# Side-chain requirements of a minibinder against PemK

The target is the bacterial growth inhibitor PemK.

Target sequence: MGAFKKGSVVLIRFPFSDLSSQKLRPAVVLAGAGKGDYILCQVTSKPYDNEAFEIADSSFSRGTLHRQSFARPGKLFTANESILLKEVACLSNEATGRLVDRVIAILQR

Starting binder sequence: DIEVDDYDHAEDLLKEIKILMKYASGRRRRRLRRIYNILAENPNDEKVRKRAWDIMFDIAMALQRGRKDELFQ

A model of the two together, with the target as the first chain:
């Protein structure tokens, strides 16, 4: 499957769940990490904490999640392309930049 | 269109944690069992659900990486 770009909103097949399940969770791609690995930012339907980054309808350059969503810039993880099913949306360059800036700010504390 | 799973539904969290315990061992399994019991006793406590979600997500991702390593040993 093709490479995902920074700002792509992808669906993750959550590991160890029932294969017939609809347990697909969105995440934002922040960077490639080599060998088909990506660095991603968790997405939730609630803000979770003060670091939450709102993903509004205006945040997308393509596609939509069709529900209120938040990225968690303090909750980064890596995942291999084998559990990334597809891109369902893409953040605008402006929204992606703001999210990345918040991640950087957290890391620089 | 796309359903964003999160920690709002304790019953879904309990189900997923129980599945994950089948793959975990040692300290990871004990941690999952502990949070499972706390969540089962406090399903309506938002702080407990948030904690259970974070623990489950982190262990699931760690086990995914560890399983790949085991396949090459």
């Amino acid at each position: 499957m093709g490479a995902f770009k920074k700002g792509s909103v992808v669906l993750i097949r959550f590991p160890f769940s029932d294969l017939s399940s609809q347990k697909l969770r969105p995440a934002v791609v922040l960077a490639g990490a080599g060998k088909g690995d990506y660095i991603l930012c968790q997405v939730t339907s609630k803000p979770y904490d003060n670091e939450a980054f709102e993903i509004a309808d205006s945040s997308f350059s393509r596609g939509t999640l069709h529900r209120q969503s938040f990225a968690r810039p303090g909750k980064l993880f890596t995942a291999n392309e084998s559990i990334l099913l597809k891109e369902v949306a893409c953040l605008s360059n402006e929204a992606t930049g703001r999210l990345v800036d918040r991640v950087i700010a957290i890391l620089q504390r | 269109d796309i359903e964003v799973d999160d920690y709002d539904h304790a019953e879904d969290l309990l189900k997923e944690i129980k599945i994950l315990m089948k793959y975990a061992s040692g300290r990871r399994r004990r941690r999952l069992r502990r949070i499972y019991n706390i969540l089962a006793e406090n399903p309506n406590d938002e702080k407990v659900r948030k904690r259970a979600w974070d623990i489950m997500f982190d262990i699931a991702m760690a086990l995914q990486r560890g399983r790949k390593d085991e396949l090459f040993q």

All structures and outcomes described here are computed rather than measured, and real binding may differ.

## Helices 1 and 3 and the chain ends

The first variant makes two changes to the starting binder: D12E in helix 1 and W53F in helix 3. D12 only grazes target K23, while W53 lies against target R25, Q42 and Y48 and hydrogen-bonds to Q42. The variant ranks higher and becomes the baseline, the best design so far, on which new changes are made. E12 forms a salt bridge with target K23, plausibly through its longer reach. The smaller F53 keeps the R25 contact, and binder F57 now meets Q42. Either change could account for the gain.

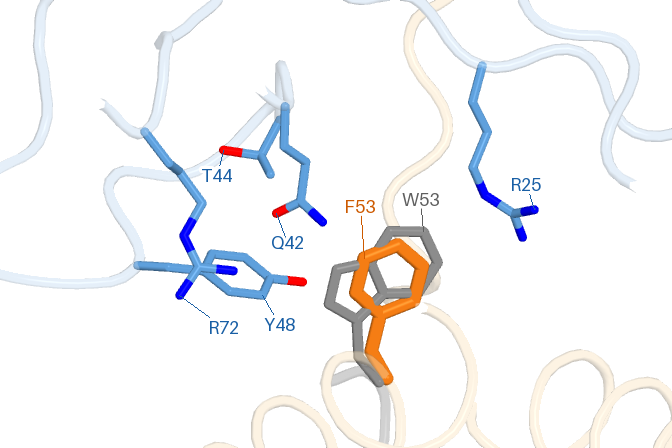
W53F is shown with target R25, Q42, T44, Y48 and R72, with the old side chain gray, the new one orange and target residues blue. Here and below, any dashes link polar atoms that lie close in one sampled model; some don't hold up in repeat predictions, and the text doesn't count them.

I2F and Y23M alter an N-terminal isoleucine resting on target L11 and V88 and a helix 1 tyrosine against target F16. The ranking is essentially unchanged, and the baseline stands. F2 additionally reaches target L24 and L65, and M23 adds target P15. Lost polar contacts at binder D5 and D6 may offset this extra packing.

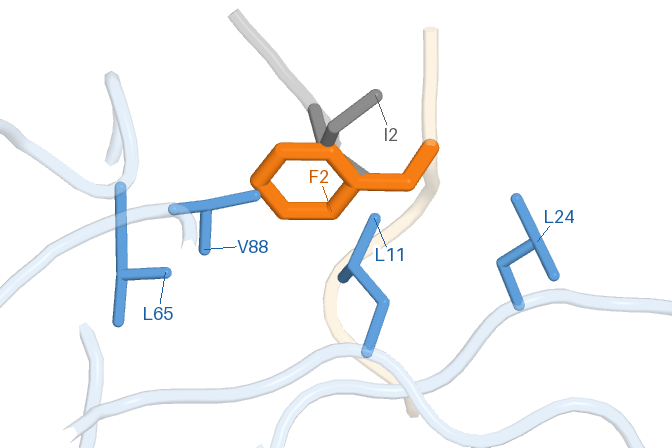
I2F is shown with target L11, L24, L65 and V88.

The next variant combines E16P and F57S. Binder E16 touches target K23 and pairs with R25, while F57 sits among target F14, Q42 and F77. The variant ranks far lower, and the binder cannot be placed reliably. Proline probably disturbs helix 1 as well as removing a charge, and serine offers little to an aromatic patch.

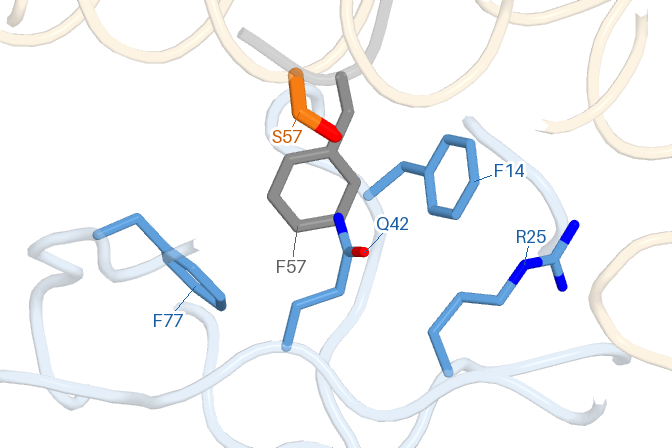
F57S is shown with target F14, R25, Q42 and F77.

D6E lengthens a binder loop residue that hydrogen-bonds to target S45, and F57I replaces the same phenylalanine with a branched side chain. Together they underperform badly in silico, leaving the binding mode uncertain. Hydrophobicity alone may be insufficient at position 57, although D6E could also be responsible.

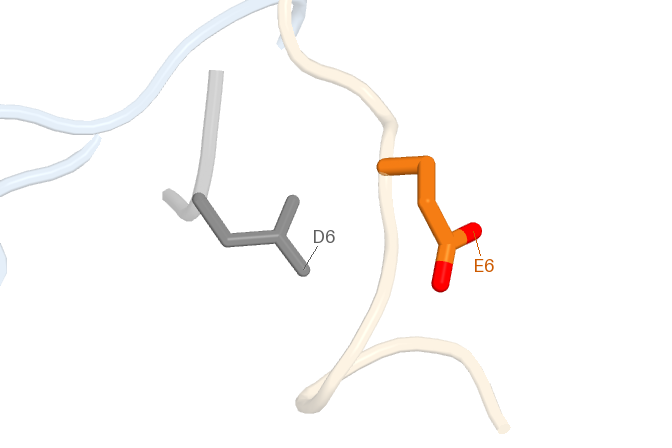
D6E is shown with the old binder laid onto the new pose.

E16N removes the charge that pairs with target R25, while F72Y adds a hydroxyl to a helix 4 ring touching target I83. The pair is predicted to diminish binding. N16 turns to target L19 and S20, and Y72 holds no stable contact. Hydrogen bonds to S20 seem not to repay the lost salt bridge and nonpolar contact.

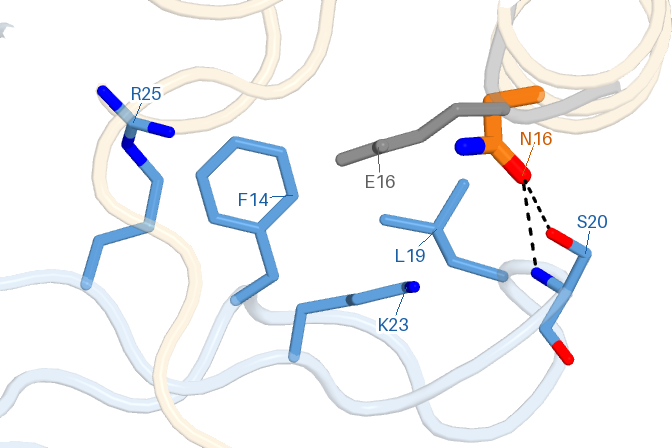
E16N is shown with target F14, L19, S20, K23 and R25.

D8W and K15Q replace, respectively, the binder's salt-bridge partner for target K46 and a lysine without a lasting target contact. The modelled interface deteriorates. W8 finds target F14 and K23, but the K46 bridge disappears, as does that between binder E16 and target R25. The added bulk apparently does not compensate for these charge pairs.

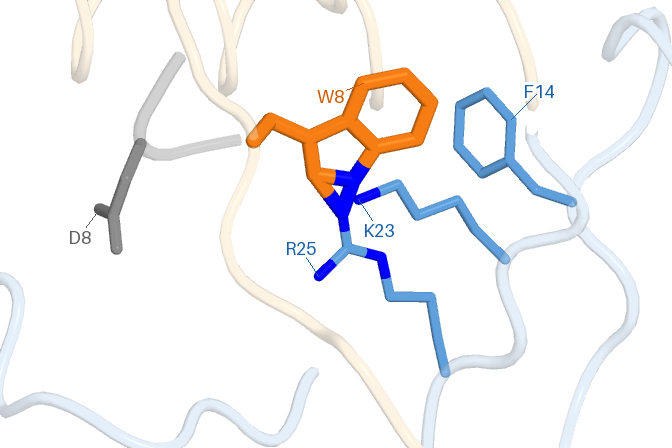
D8W is shown with target F14, K23 and R25, with the old binder laid onto the new pose.

## Helix 3, from target Y48 to F14

K50G and D58L change a binder lysine lying against target Y48 and an aspartate paired with target K75. This variant ranks lower. G50 scarcely reaches Y48, and L58 finds no steady partner. Beyond those losses, glycine may loosen the helix.

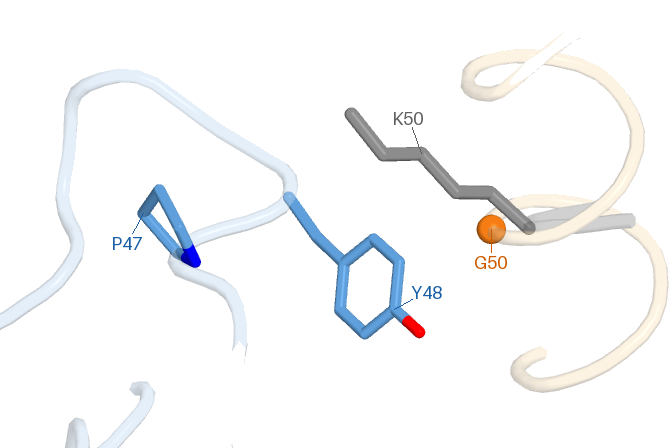
K50G is shown with target P47 and Y48.

M56Y and F57Q alter neighbouring binder residues that both contact target F14. They are predicted to diminish binding sharply, and no dependable pose emerges. Serine, isoleucine and glutamine at position 57 all accompany this result, suggesting a need for the aromatic ring, though each comes with a second change.

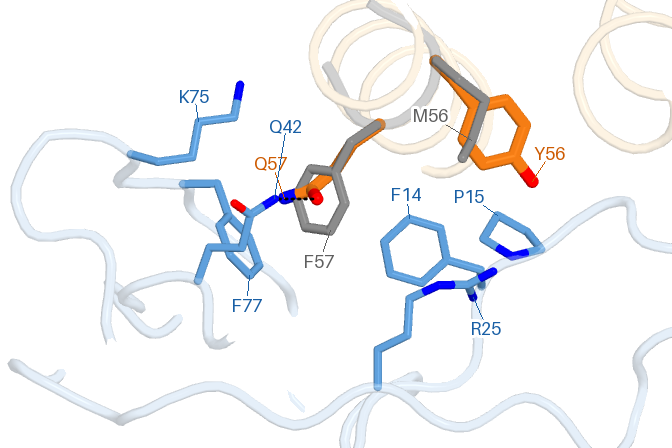
F57Q and M56Y are shown with target F14, P15, R25, Q42, K75 and F77.

Further along the helix, A60W enlarges an alanine touching target F14, and Q64A trims a glutamine lying on target P15, F16 and I83. The modelled interface improves, and both changes enter the baseline. The binder shifts, with W60 spanning target I12, R13, F14 and R25 while A64 makes only glancing contact. The broad indole probably covers surface that alanine leaves open, and the shorter residue one turn away may give it room.

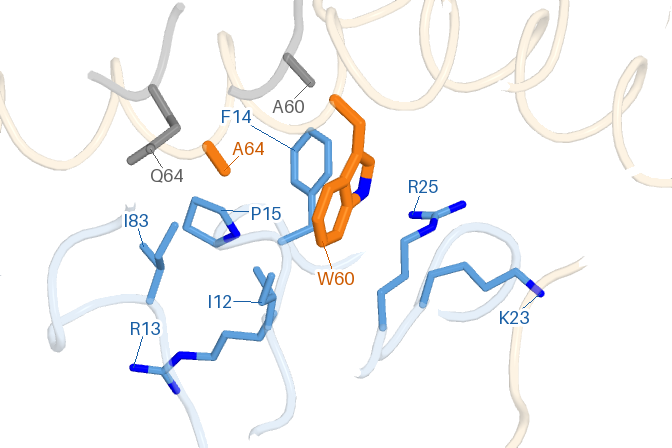
A60W and Q64A are shown with target I12, R13, F14, P15, K23, R25 and I83.

## The N-terminal loop and the helical faces

In the binder's loop, E3V replaces a glutamate that skims target K23, L24 and P26. It comes with V4M, at a valine nestled among target P26, V43, T44, S45 and R67. The variant underperforms in silico. V3 forms a main-chain hydrogen bond with target L24 and M4 adds target L65, but binder I2 leaves target V88. The longer methionine may displace the loop.

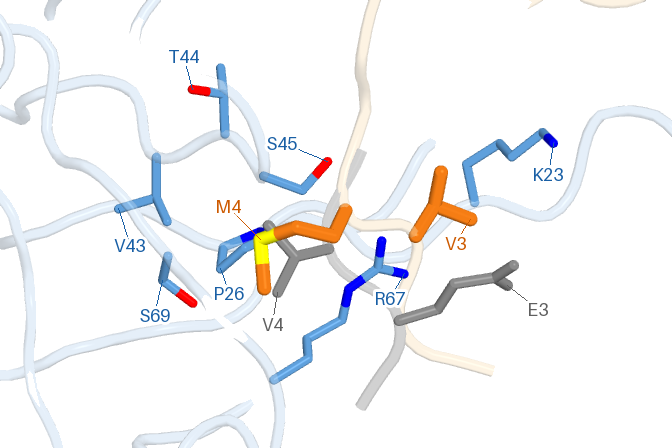
V4M and E3V are shown with target K23, P26, V43, T44, S45, R67 and S69.

D69S alone changes a helix 4 residue that has no persistent target contact. It ranks higher and is carried forward. S69 likewise has no steady partner, and binder I19 loosens its contact with target S21, so the contacts do not explain the gain.

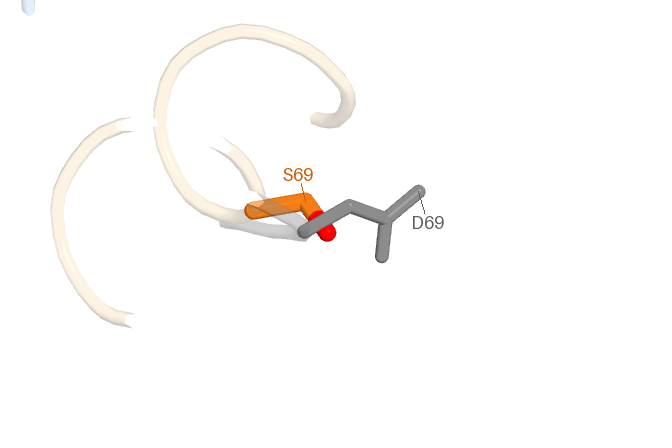
D69S is shown with no target residue close enough to draw.

V4M is next paired with E16I. In this baseline, the V4 backbone hydrogen-bonds to target S45, and E16 forms salt bridges with target K23 and R25. The modelled interface deteriorates severely. In a shifted pose, M4 moves to target L11 and L65, while I16 touches K23 without any charge to pair with it. Binder D5 also loses its bridge to target R25, suggesting wider disruption of this basic patch.

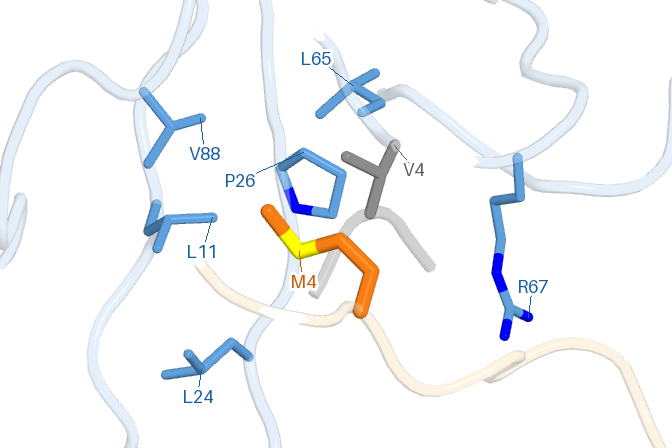
V4M is shown with target L11, L24, P26, L65, R67 and V88, with the old binder laid onto the new pose.

On its own, V4M replaces the valine seated against target V43, T44, S45 and R67. The variant ranks far lower. M4 reaches target P26 and L65 but gives up V43, T44 and the hydrogen bond to S45, and binder I2 and D5 lose target V88 and R25, respectively. This isolates the cost of methionine and suggests that a compact side chain keeps the loop aligned.

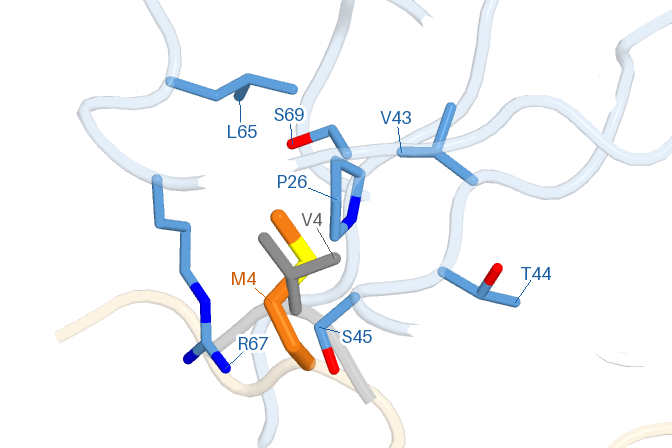
V4M is shown with target P26, V43, T44, S45, L65, R67 and S69.

I19H changes a helix 1 residue in faint contact with target S21, and W60I replaces the indole spread from target I12 to F14 and across R25. The combination is predicted to diminish binding greatly. H19 only brushes target D18, and I60 retains F14 alone. Reduced coverage at position 60 is a likely cause, though the histidine may contribute.

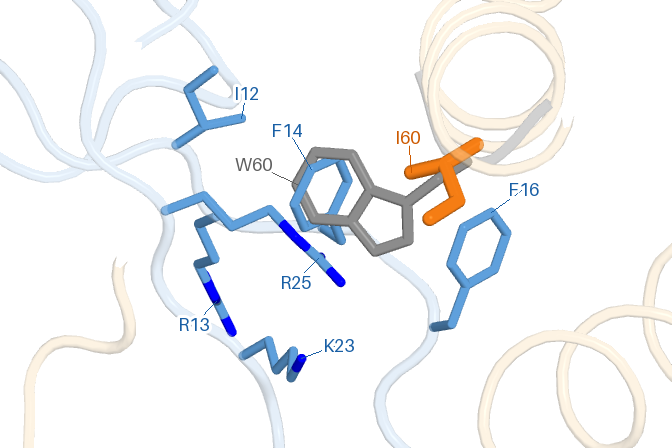
W60I is shown with target I12, R13, F14, F16, K23 and R25.

E16I by itself removes the binder carboxylate that bridges target K23 and R25. It underperforms by a wide margin in silico. The pose moves, leaving I16 in marginal contact with target F14 and L19. Together with the proline and asparagine variants, this points to a need for negative charge here.

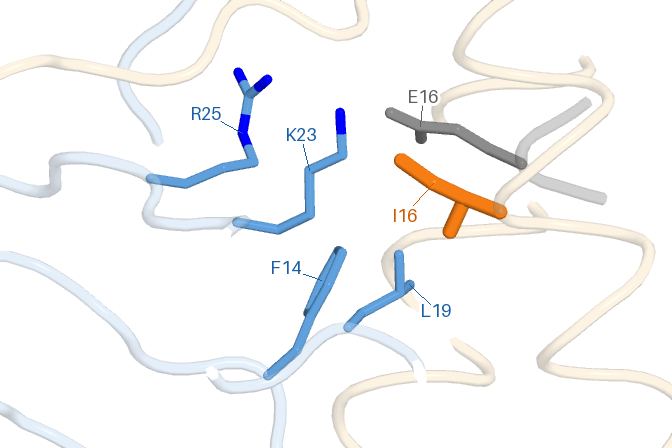
E16I is shown with target F14, L19, K23 and R25.

Combining E3V with E16I removes those same bridges and the one that binder E3 now makes with target K23. This variant also ranks far below the baseline. V3 bonds through its backbone to target L24, I16 rests on target F14, and binder D6 pairs with target R25. These contacts appear to be poor substitutes for the glutamates.

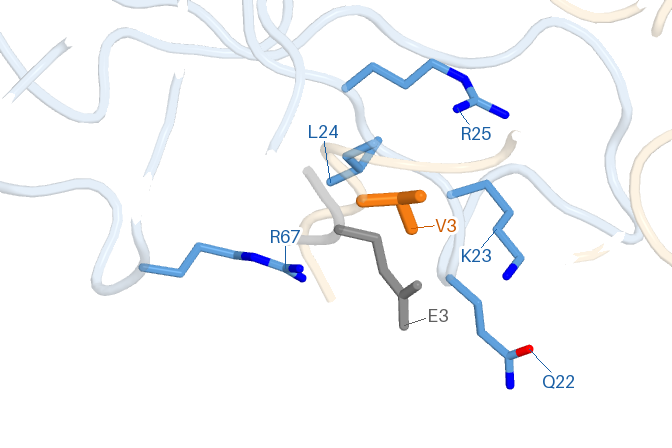
E3V is shown with target Q22, K23, L24, R25 and R67.

## The surfaces around target Y48 and F16

Y7F and D54W both affect contacts with target Y48. Binder Y7 also touches target K46 and hydrogen-bonds to the P47 backbone, while D54 hydrogen-bonds to Y48 and pairs with target R72. The variant ranks much lower, with no trustworthy placement of the binder. Neither new side chain can reproduce the original polar bonding, and tryptophan may crowd the site.

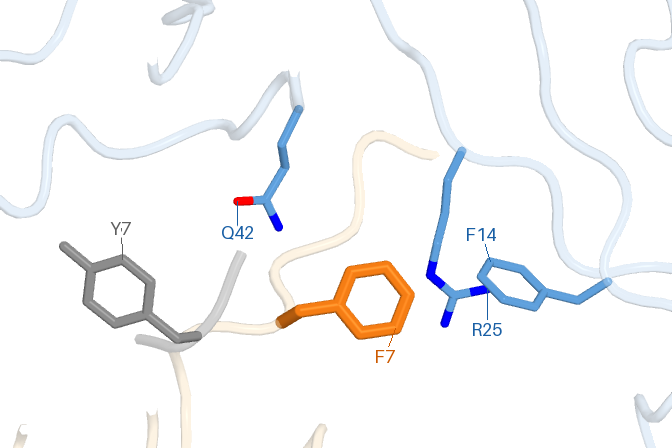
Y7F is shown with target F14, R25 and Q42, with the old binder laid onto the new pose.

I19H returns alongside K50L. Binder I19 lightly touches target S21, and K50 lies along target Y48 and hydrogen-bonds to its backbone. The modelled interface deteriorates markedly. L50 keeps the packing but loses the bond, and H19 hardly reaches target S17. Both replacements of K50 are consistent with a role for its long, amine-tipped chain, but I19H recurs in strongly disfavoured variants, so the cause remains ambiguous.

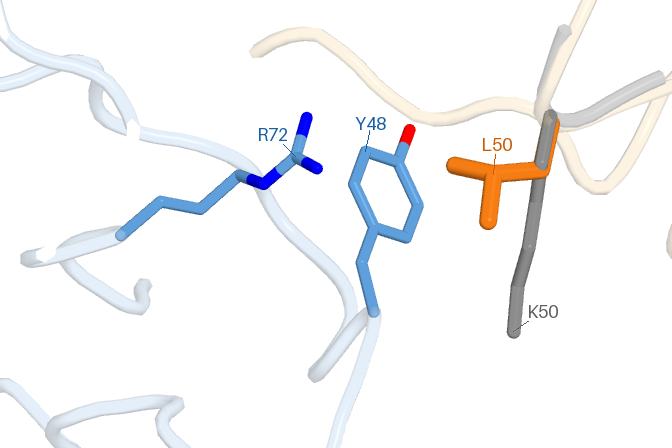
K50L is shown with target Y48 and R72.

E11D shortens a helix 1 residue with no regular target partner, and R67G removes a binder loop side chain lying over target P15 and F16. The pair is predicted to boost binding and joins the baseline. Neither new residue holds a target contact, but the pose shifts: binder I19, F57 and W60 gain target F16, F14 and P15, respectively. Binder E16 loses its bridge to target K23 but keeps that to R25. Glycine may let the helices settle differently, although its effect is not separated from that of E11D.

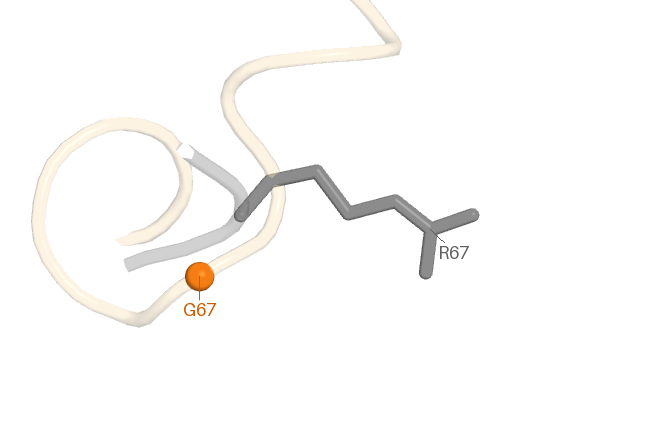
Binder R67G is shown with the old binder laid onto the new pose.

## The interface as a whole

The best design carries E11D, D12E, W53F, A60W, Q64A, R67G and D69S. It far outperforms the starting binder in silico, and its interface is predicted with confidence.

Final binder sequence: DIEVDDYDHADELLKEIKILMKYASGRRRRRLRRIYNILAENPNDEKVRKRAFDIMFDIWMALARGGKSELFQ

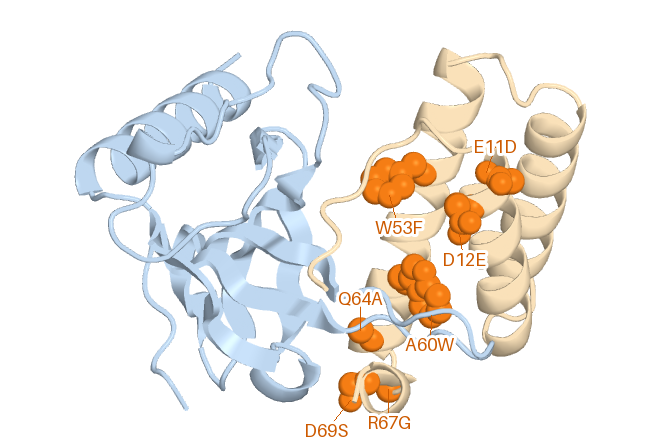
The final complex is shown with the target pale blue, the binder pale orange and side chains that differ from the start as orange spheres.

The predictions favour an aromatic face on binder helix 3, with F57 against target F14, Q42 and F77 and a broad W60 over target F14 and P15. Binder I19, M61 and F72 extend this nonpolar surface. In the N-terminal loop, they favour a compact V4 beside target V43 to S45.

Around these anchors, the target's basic residues call for acidic partners. The evidence is strongest for binder E16 opposite target R25. Paired changes also support binder D8, D54 and D58 opposite target K46, R72 and K75, respectively, and binder K50 against target Y48. Small residues are accommodated at binder positions 64 and 67.

The clearest changes to avoid are methionine at binder position 4 and loss of the charge at 16, followed by removal of the rings at 57 and 60. Extra hydrophobic contact is generally disfavoured where it displaces the loop or sacrifices these charge pairs.